# Designing an antibody against an Lrp/AsnC ligand-binding domain

The target was an Lrp/AsnC ligand binding domain-containing protein from Hyphomicrobiales, possibly represented here by a single domain. The site spanned helices, strands and loops, and mixed acidic side chains with exposed tyrosines.

Target sequence: MNCVFVQLRCKPGQAYKVADKIYEREIASELYSTSGDYDLLMKLYIPEGEDIGKFINDNILDIEGISRSLTTLTFKAF

The binder was an antibody Fv, which started as: VH: EVKLQESGGGLVQPGGSMKLSCVASGFTFSNYRMSWVRQSPEKGLEWVAEINVGFLGYATHYAESVKGKFIISRDDSKSRLYLQMNSLRAEDTGIYYCVLKIFKRYYKDYWGQGTSVTVSS VL: DIQLTQSPAFMAASPGEKVTITCSVSSSVDKDPFHWYQQKSETSPKPWIYGDKYLASGVPVRFSGSGSGTSYSLTISSMEAEDAATYYCQQRYDGTWTFGGGTKLEIK

The predicted pose of the binder on its target:
Amino acid sequence: MNCVFVQLRCKPGQAYKVADKIYEREIASELYSTSGDYDLLMKLYIPEGEDIGKFINDNILDIEGISRSLTTLTFKAF
Amino acid sequence: EVKLQESGGGLVQPGGSMKLSCVASGFTFSNYRMSWVRQSPEKGLEWVAEINVGFLGYATHYAESVKGKFIISRDDSKSRLYLQMNSLRAEDTGIYYCVLKIFKRYYKDYWGQGTSVTVSS
Amino acid sequence: DIQLTQSPAFMAASPGEKVTITCSVSSSVDKDPFHWYQQKSETSPKPWIYGDKYLASGVPVRFSGSGSGTSYSLTISSMEAEDAATYYCQQRYDGTWTFGGGTKLEIK
Repeated sequence: MNCVFVQLRCKPGQAYKVADKIYEREIASELYSTSGDYDLLMKLYIPEGEDIGKFINDNILDIEGISRSLTTLTFKAF
Repeated sequence: EVKLQESGGGLVQPGGSMKLSCVASGFTFSNYRMSWVRQSPEKGLEWVAEINVGFLGYATHYAESVKGKFIISRDDSKSRLYLQMNSLRAEDTGIYYCVLKIFKRYYKDYWGQGTSVTVSS
Repeated sequence: DIQLTQSPAFMAASPGEKVTITCSVSSSVDKDPFHWYQQKSETSPKPWIYGDKYLASGVPVRFSGSGSGTSYSLTISSMEAEDAATYYCQQRYDGTWTFGGGTKLEIK
């Protein structure tokens, strides 16, 4: 499993809808509302052998209401 | 260690009320949606209700079979999930499970041991 | 609304036999999760296969899942006595959960 963090910027008034859809897809390990340039911070685990970029594109970024994203790959947990 | 423990079940007469409780530990309770699922020999597994997290306004969803009769709620400060059951009927008889879905390194559901509810004269 | 139909409702298999259990979904639900659960007597259900094909932690490699759209299957390549249990499929859709009726699998 690959641990990945995704920050999401949502269109005005749509963070709630985006968060609810993320929960419904059952892909987020953790999901937080955040301040700053992004509205949501998501932690997820992607199965080995999956193309990480394609997985995020297909399962997260197609959700209506997302205007921007930033994906952070991780290499090692301490 | 994630642990879920249900309580509050028992025998109740038709038309009666009962409140179930689930005590949760081993995770940050306020960060996760929580659900109730019930099981009976005749109907098998049946989802009952789900409650969202606080920043989503604690939005709730109910199975049609219990809509208007049951109220799911949570107390994040006590890490407790509740199910208020009203106007109980025989078809509400079953084992009620508190359920948490977590998607960590592996997909994990956590189910409590269940609390038994019997609606009978 | 989504209905899940499991087949067969009941079956028995000898040790070493290949077992296939199916779950039909009344209409295709794009990208909403599909799961399999195992339940043994007097215990709560355990996640078994998630996302249609990924084994849950501790599930033996003799189990596999496959399918998409409206048809899903759970396969045991070689039946063992400990695999006797009831298996449920489950689909999440539009804020709700739907379970199949279950398949009770016994050892001969």

The prefixes H: and L: mark heavy- and light-chain residues, while target residues have none. Numbering is sequential along each chain and follows no antibody scheme. All structures and binding effects were computed, and only experiments could confirm them.

At the start, CDR-H2 lay against the helix carrying Y16, A19, D20 and Y23. CDR-H3 reached M1, E26 and Y45, and the light chain met E24, R25 and E26 as well as P47, E50, D58 and D62. Each step was compared with the reference, meaning the best design up to that point.

## CDR-H3 and CDR-H1 beside the target's strands

The first step, H:Y106N, was computed to be neutral, and the starting design remained the reference. Neither the tyrosine nor the smaller asparagine held a steady contact with the target, so the aromatic ring appeared dispensable.

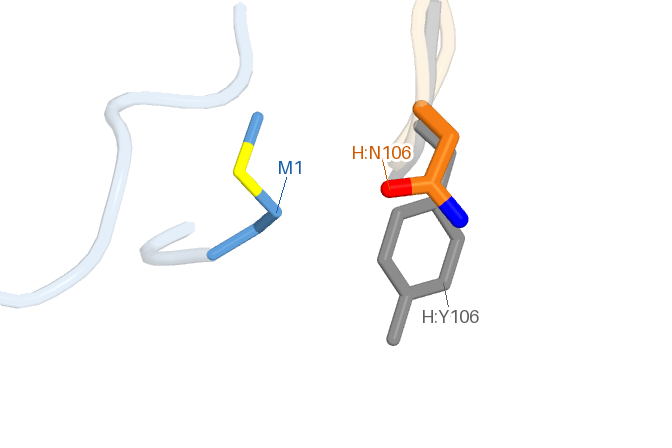
H:Y106N is shown with M1, with the old side chain in gray, the new one in orange and the target in blue. Throughout, dashed lines are the polar contacts of just the one model drawn; a bond that most other predictions lack is treated as absent in the text.

For H:K104D the predicted effect was positive, and this design became the reference. The lysine had only grazed M1, S29 and Y45, whereas the aspartate packed against Y45. Elsewhere, H:F55 gained contact with L31, and H:F103 lost a backbone hydrogen bond to S29. The shorter side chain may have fitted better beside Y45, though the contacts did not show whether reversing the charge also mattered.

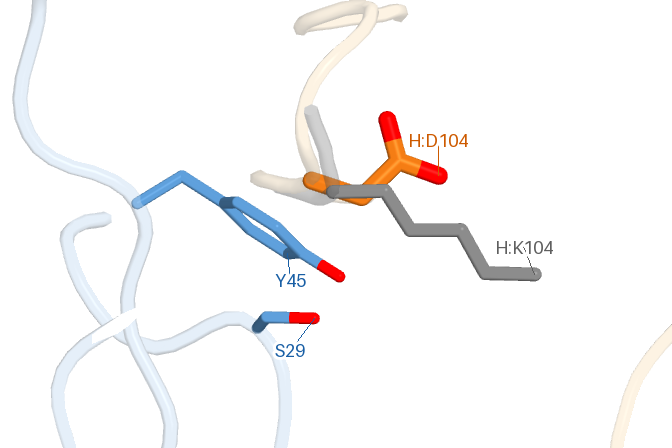
H:K104D is shown with S29 and Y45.

H:Y32F made no appreciable predicted difference and was not kept. The tyrosine had formed a hydrogen bond to the backbone of S29, which phenylalanine, lacking the hydroxyl, hardly reached. H:F55 also lost its contact with L31. Neither interaction seemed essential.

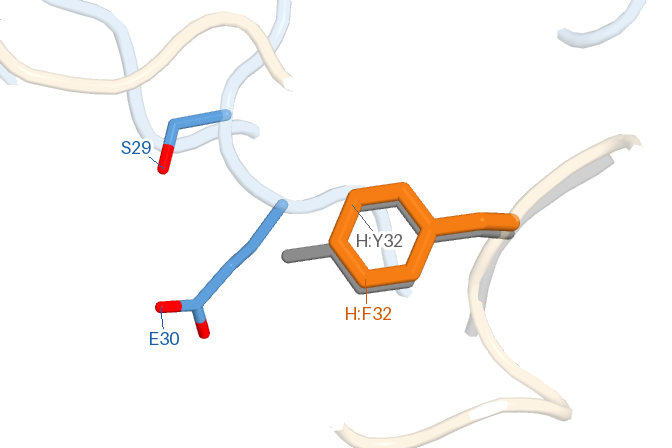
H:Y32F is shown with S29 and E30.

## The light chain along E24, R25 and E26

L:P33K was computed to be strongly unfavorable and was discarded. The proline in CDR-L1 had rested against R25 and E26. With lysine, the complex could not be modelled reliably, so there were no new contacts to interpret. Proline is compact and restricts the backbone, and a long, flexible cation next to R25 may have disturbed both the loop and its fit.

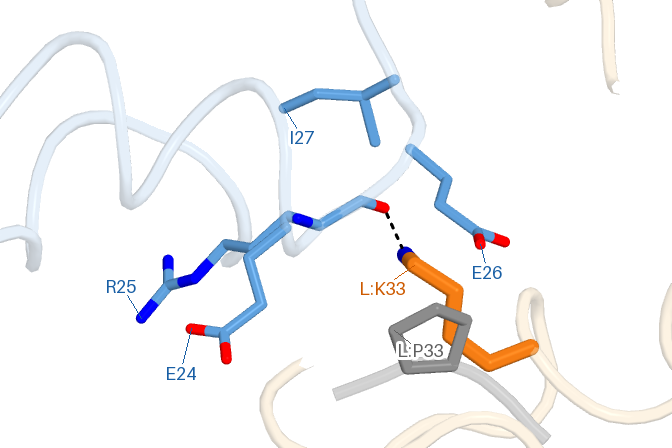
L:P33K is shown with E24, R25, E26 and I27.

The predicted effect of L:D94H, in CDR-L3, was neutral, leaving the reference unchanged. Aspartate and histidine both made only glancing contact with E24, while H:F55 lost its packing against L31 and H:D104 its packing against Y45. Removing an acid near a target acid might sound helpful, but this side chain was probably too loosely engaged to matter.

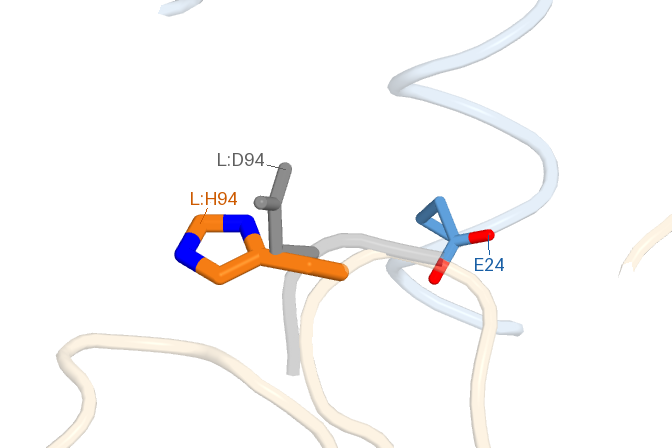
L:D94H is shown with E24.

## The D20 and Y45 sides of the site

Together, H:N52Y+H:D104M were computed to be unfavorable, and neither was retained. At H:52, a hydrogen bond to D20 gave way to tyrosine packing against that residue. At H:104, methionine only brushed S29 and Y45, where aspartate had packed against the tyrosine.

CDR-H1 also lost the H:N31 backbone hydrogen bond to Y23, the H:Y32 bond to S29 and the H:R33 salt bridge with E24. L:K31 gained packing against D62, but L:D94 came close to the like-charged E24. The larger side chains may have displaced a polar network, although their separate effects could not be resolved.

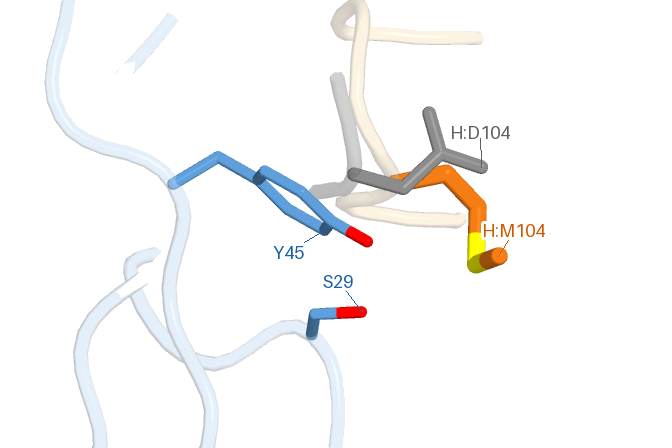
H:D104M is shown with S29 and Y45.

The next step, H:R105E+L:G95H, had a positive predicted effect and gave a new reference. Glutamate at H:105 packed against M1 and Y45 as arginine had. Histidine at L:95 kept the glycine's backbone hydrogen bond to E24, and added a hydrogen bond to D20 and packing against both acids. L:K31 gained packing against D62, while the H:N52 bond to D20, the H:F55 contact with L31 and the H:D104 contact with Y45 disappeared.

A ring that can donate a hydrogen bond plausibly suited the space beside two carboxylates. However, neither replacement was tested alone, so the gain belonged to the pair.

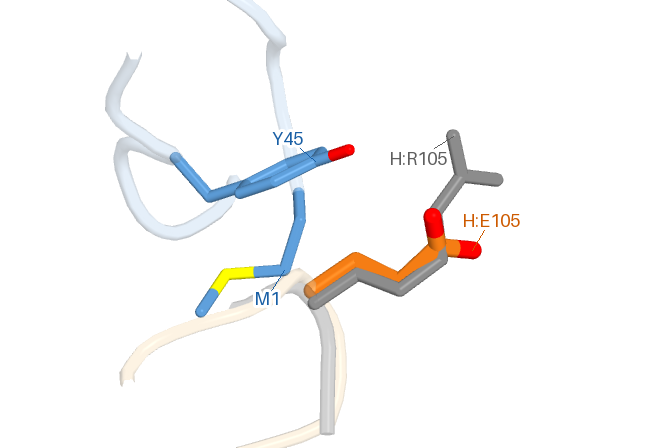
H:R105E is shown with M1 and Y45.

## The heavy chain around Y23

H:N31M was computed to be favorable and was carried into the reference. In the preceding design, the asparagine had only skimmed Y23 and Y32. The methionine packed against E30 and Y32 on the target's strand, and its backbone formed a hydrogen bond to Y23. The H:N52 bond to D20 also returned. A longer, flexible nonpolar side chain probably covered surface that asparagine could not reach.

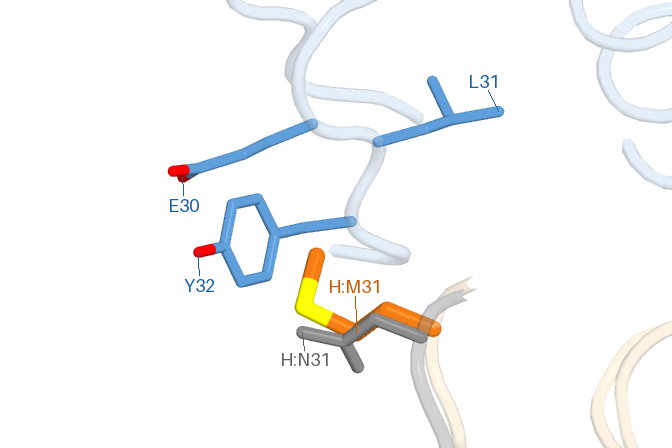
H:N31M is shown with E30, L31 and Y32.

A large negative effect was predicted for H:V53K+L:D30E, so both were dropped. Lysine at H:53 kept the valine's packing against Y23 and added a hydrogen bond to it, while neither acid at L:30 made a steady target contact. Meanwhile, H:M31 lost its bond to Y23 and its packing against E30, and H:Y32 lost its bond to S29.

The location of these losses suggested that lysine had disturbed the neighboring CDR-H1, though a contribution from L:D30E could not be excluded. An added hydrogen bond did not guarantee a better interface.

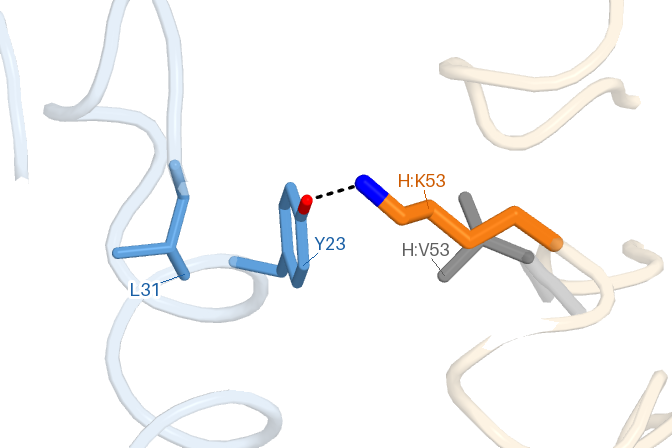
H:V53K is shown with Y23 and L31.

## CDR-H3 at the target's N terminus

With H:Y107F, predicted binding stayed about level, and the reference was retained. Phenylalanine preserved the tyrosine's packing against M1 and also reached P47, while H:F103 lost contact with A28. The hydroxyl appeared to contribute little.

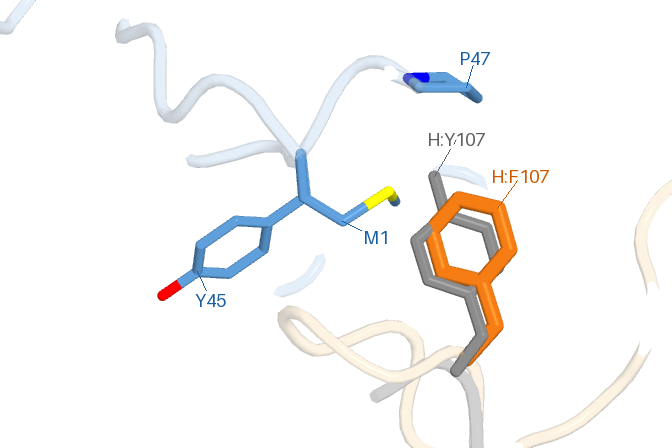
H:Y107F is shown with M1, Y45 and P47.

H:Y107L was also computed to be neutral and was not adopted. Leucine lay against M1 just as tyrosine had. Taken together, the three residues suggested that a sizeable hydrophobic group was enough here, whether aromatic or aliphatic.

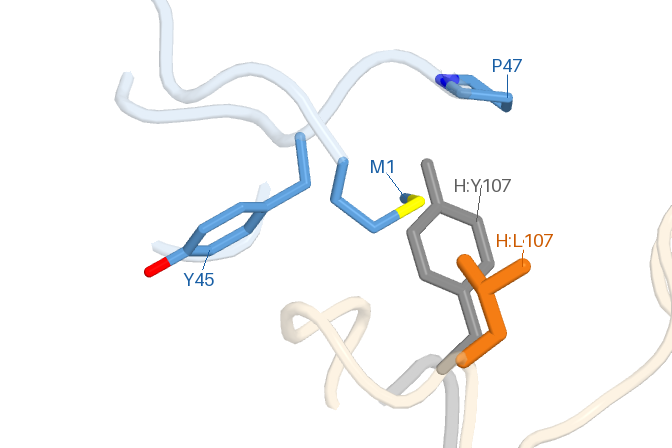
H:Y107L is shown with M1, Y45 and P47.

## The helix from Y16 to E24

For H:L56N+L:H95K, the predicted effect was strongly negative, and the reference stood. Leucine at H:56 had packed against Y16, A19, D20 and Y23, whereas asparagine kept only marginal contact with the two tyrosines. Lysine at L:95 formed salt bridges with D20 and E24 and still packed against E24, but lacked the histidine's hydrogen bonds and its packing against D20.

Both H:R33 and L:R92 lost their salt bridges with E24. One like-charge approach to E24, from H:E50, was exchanged for another, from L:D94. The lysine may therefore have merely displaced existing partners while the asparagine uncovered a hydrophobic patch. The paired step could not show which mattered more.

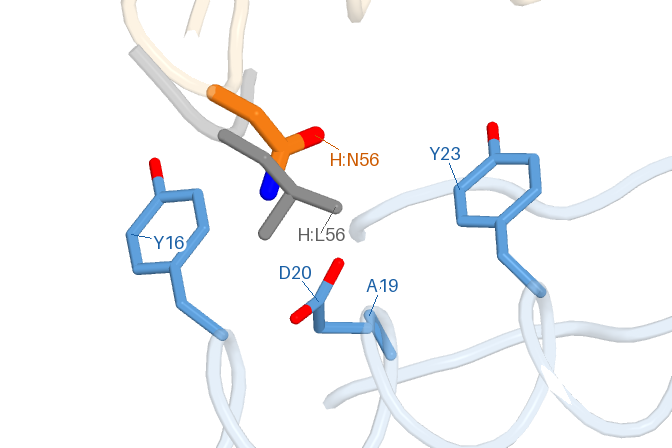
H:L56N is shown with Y16, A19, D20 and Y23.

## Basic residues of the light chain

The conservative replacement L:K31R was computed to be neutral and was not kept. Like lysine, arginine packed against R25, hydrogen-bonded to the backbone of D58 and formed a salt bridge with D62. It also brought its charge close to that of R25, without an evident penalty. Either basic side chain seemed able to fill this role.

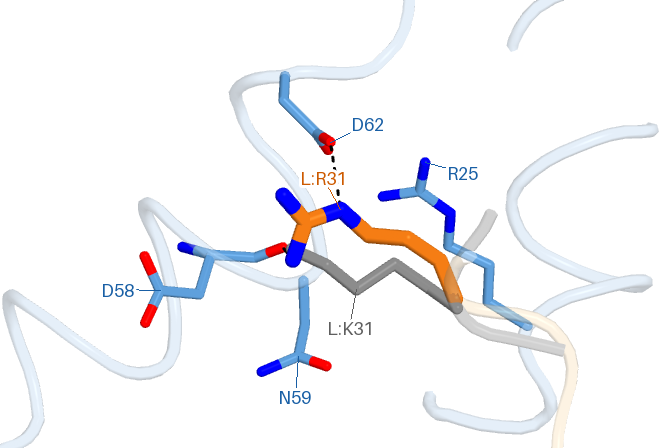
L:K31R is shown with R25, D58, N59 and D62.

The opposite exchange in CDR-L3, L:R92K, had essentially no predicted effect, so arginine stayed. Lysine maintained the salt bridges with E24 and E26 and the packing against E26. Packing against E24 was lost, as was the contact between H:F103 and A28. A positive charge between the two glutamates probably mattered more than the shape of the group carrying it.

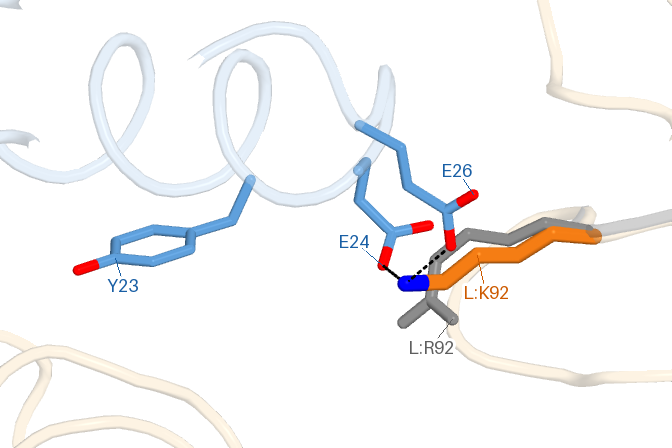
L:R92K is shown with Y23, E24 and E26.

## The rim near Y16 and M1

H:F55I left predicted binding much as it was and did not enter the reference. Phenylalanine had contacted Y16, A19 and S33, while isoleucine reached only Y16. The ring's wider coverage apparently added little, at least with H:L56 still lying against A19.

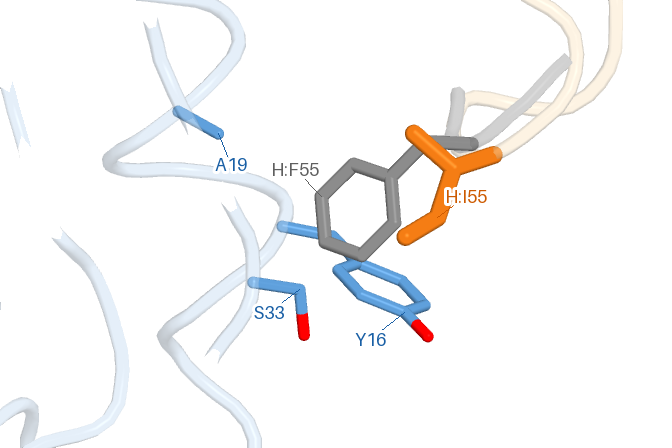
H:F55I is shown with Y16, A19 and S33.

In the light-chain framework, L:Y50F was computed to be neutral, and the tyrosine was kept. It had only grazed M1, and phenylalanine made no lasting target contact, so there was little interaction to lose.

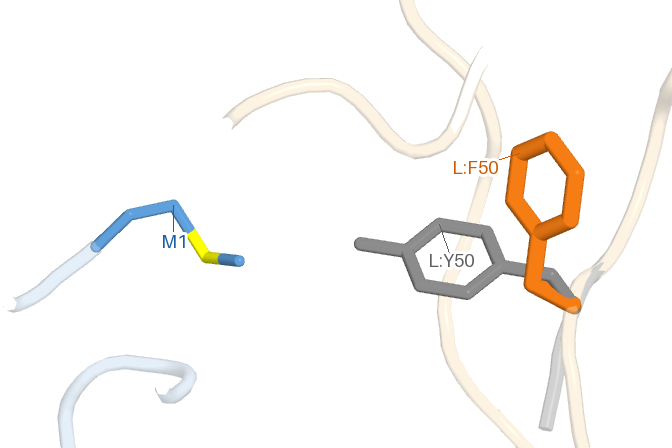
L:Y50F is shown with M1.

The predicted effect of L:Y50H was likewise negligible, and the reference did not change. The smaller, more polar ring also lost the faint contact with M1. This position seemed to lie outside the working interface.

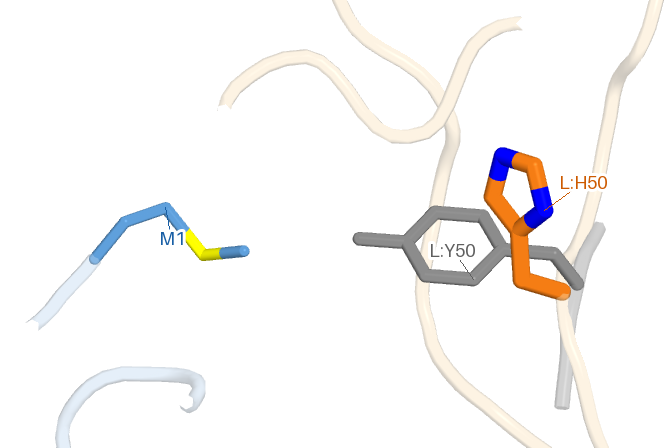
L:Y50H is shown with M1.

## What the target favored

The best design overall carried H:N31M+H:K104D+H:R105E+L:G95H. It was computed to be far more favorable than the start, and its interface was modelled with confidence.

Its sequence was: VH: EVKLQESGGGLVQPGGSMKLSCVASGFTFSMYRMSWVRQSPEKGLEWVAEINVGFLGYATHYAESVKGKFIISRDDSKSRLYLQMNSLRAEDTGIYYCVLKIFDEYYKDYWGQGTSVTVSS VL: DIQLTQSPAFMAASPGEKVTITCSVSSSVDKDPFHWYQQKSETSPKPWIYGDKYLASGVPVRFSGSGSGTSYSLTISSMEAEDAATYYCQQRYDHTWTFGGGTKLEIK

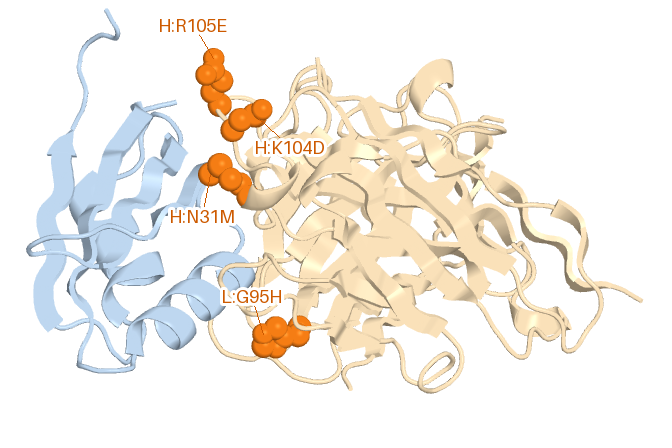
The whole final complex is shown with the target in pale blue, the binder in pale orange and the side chains that differ from the start as orange spheres.

The predictions favored nonpolar cover for the helix face at Y16, A19 and Y23, supplied by H:V53, H:F55 and H:L56, with methionine at H:31 extending over E30 and Y32. The acids were met by donors and cations: H:N52 and L:H95 at D20, H:R33 and L:R92 at E24, H:K101, L:H35 and L:R92 at E26, and L:K31 at D62. Lysine and arginine served equally at L:31 and L:92.

Near M1 and Y45, the predictions favored aspartate over lysine at H:104 and accepted several hydrophobic residues at H:107. Glutamate at H:105 and histidine at L:95 were supported only as a pair. The replacements tried at H:32, H:55, H:106, L:50 and L:94 made little difference.

The clearest predicted liability was lysine in place of L:P33, against R25 and E26. With less certainty, because they came in pairs, the steps also argued against charged or polar residues at H:53 and H:56, lysine at L:95, and bulkier residues at H:52 and H:104. Overall, the predictions favored additions that extended the packing while preserving the polar network around Y23, E24 and E26.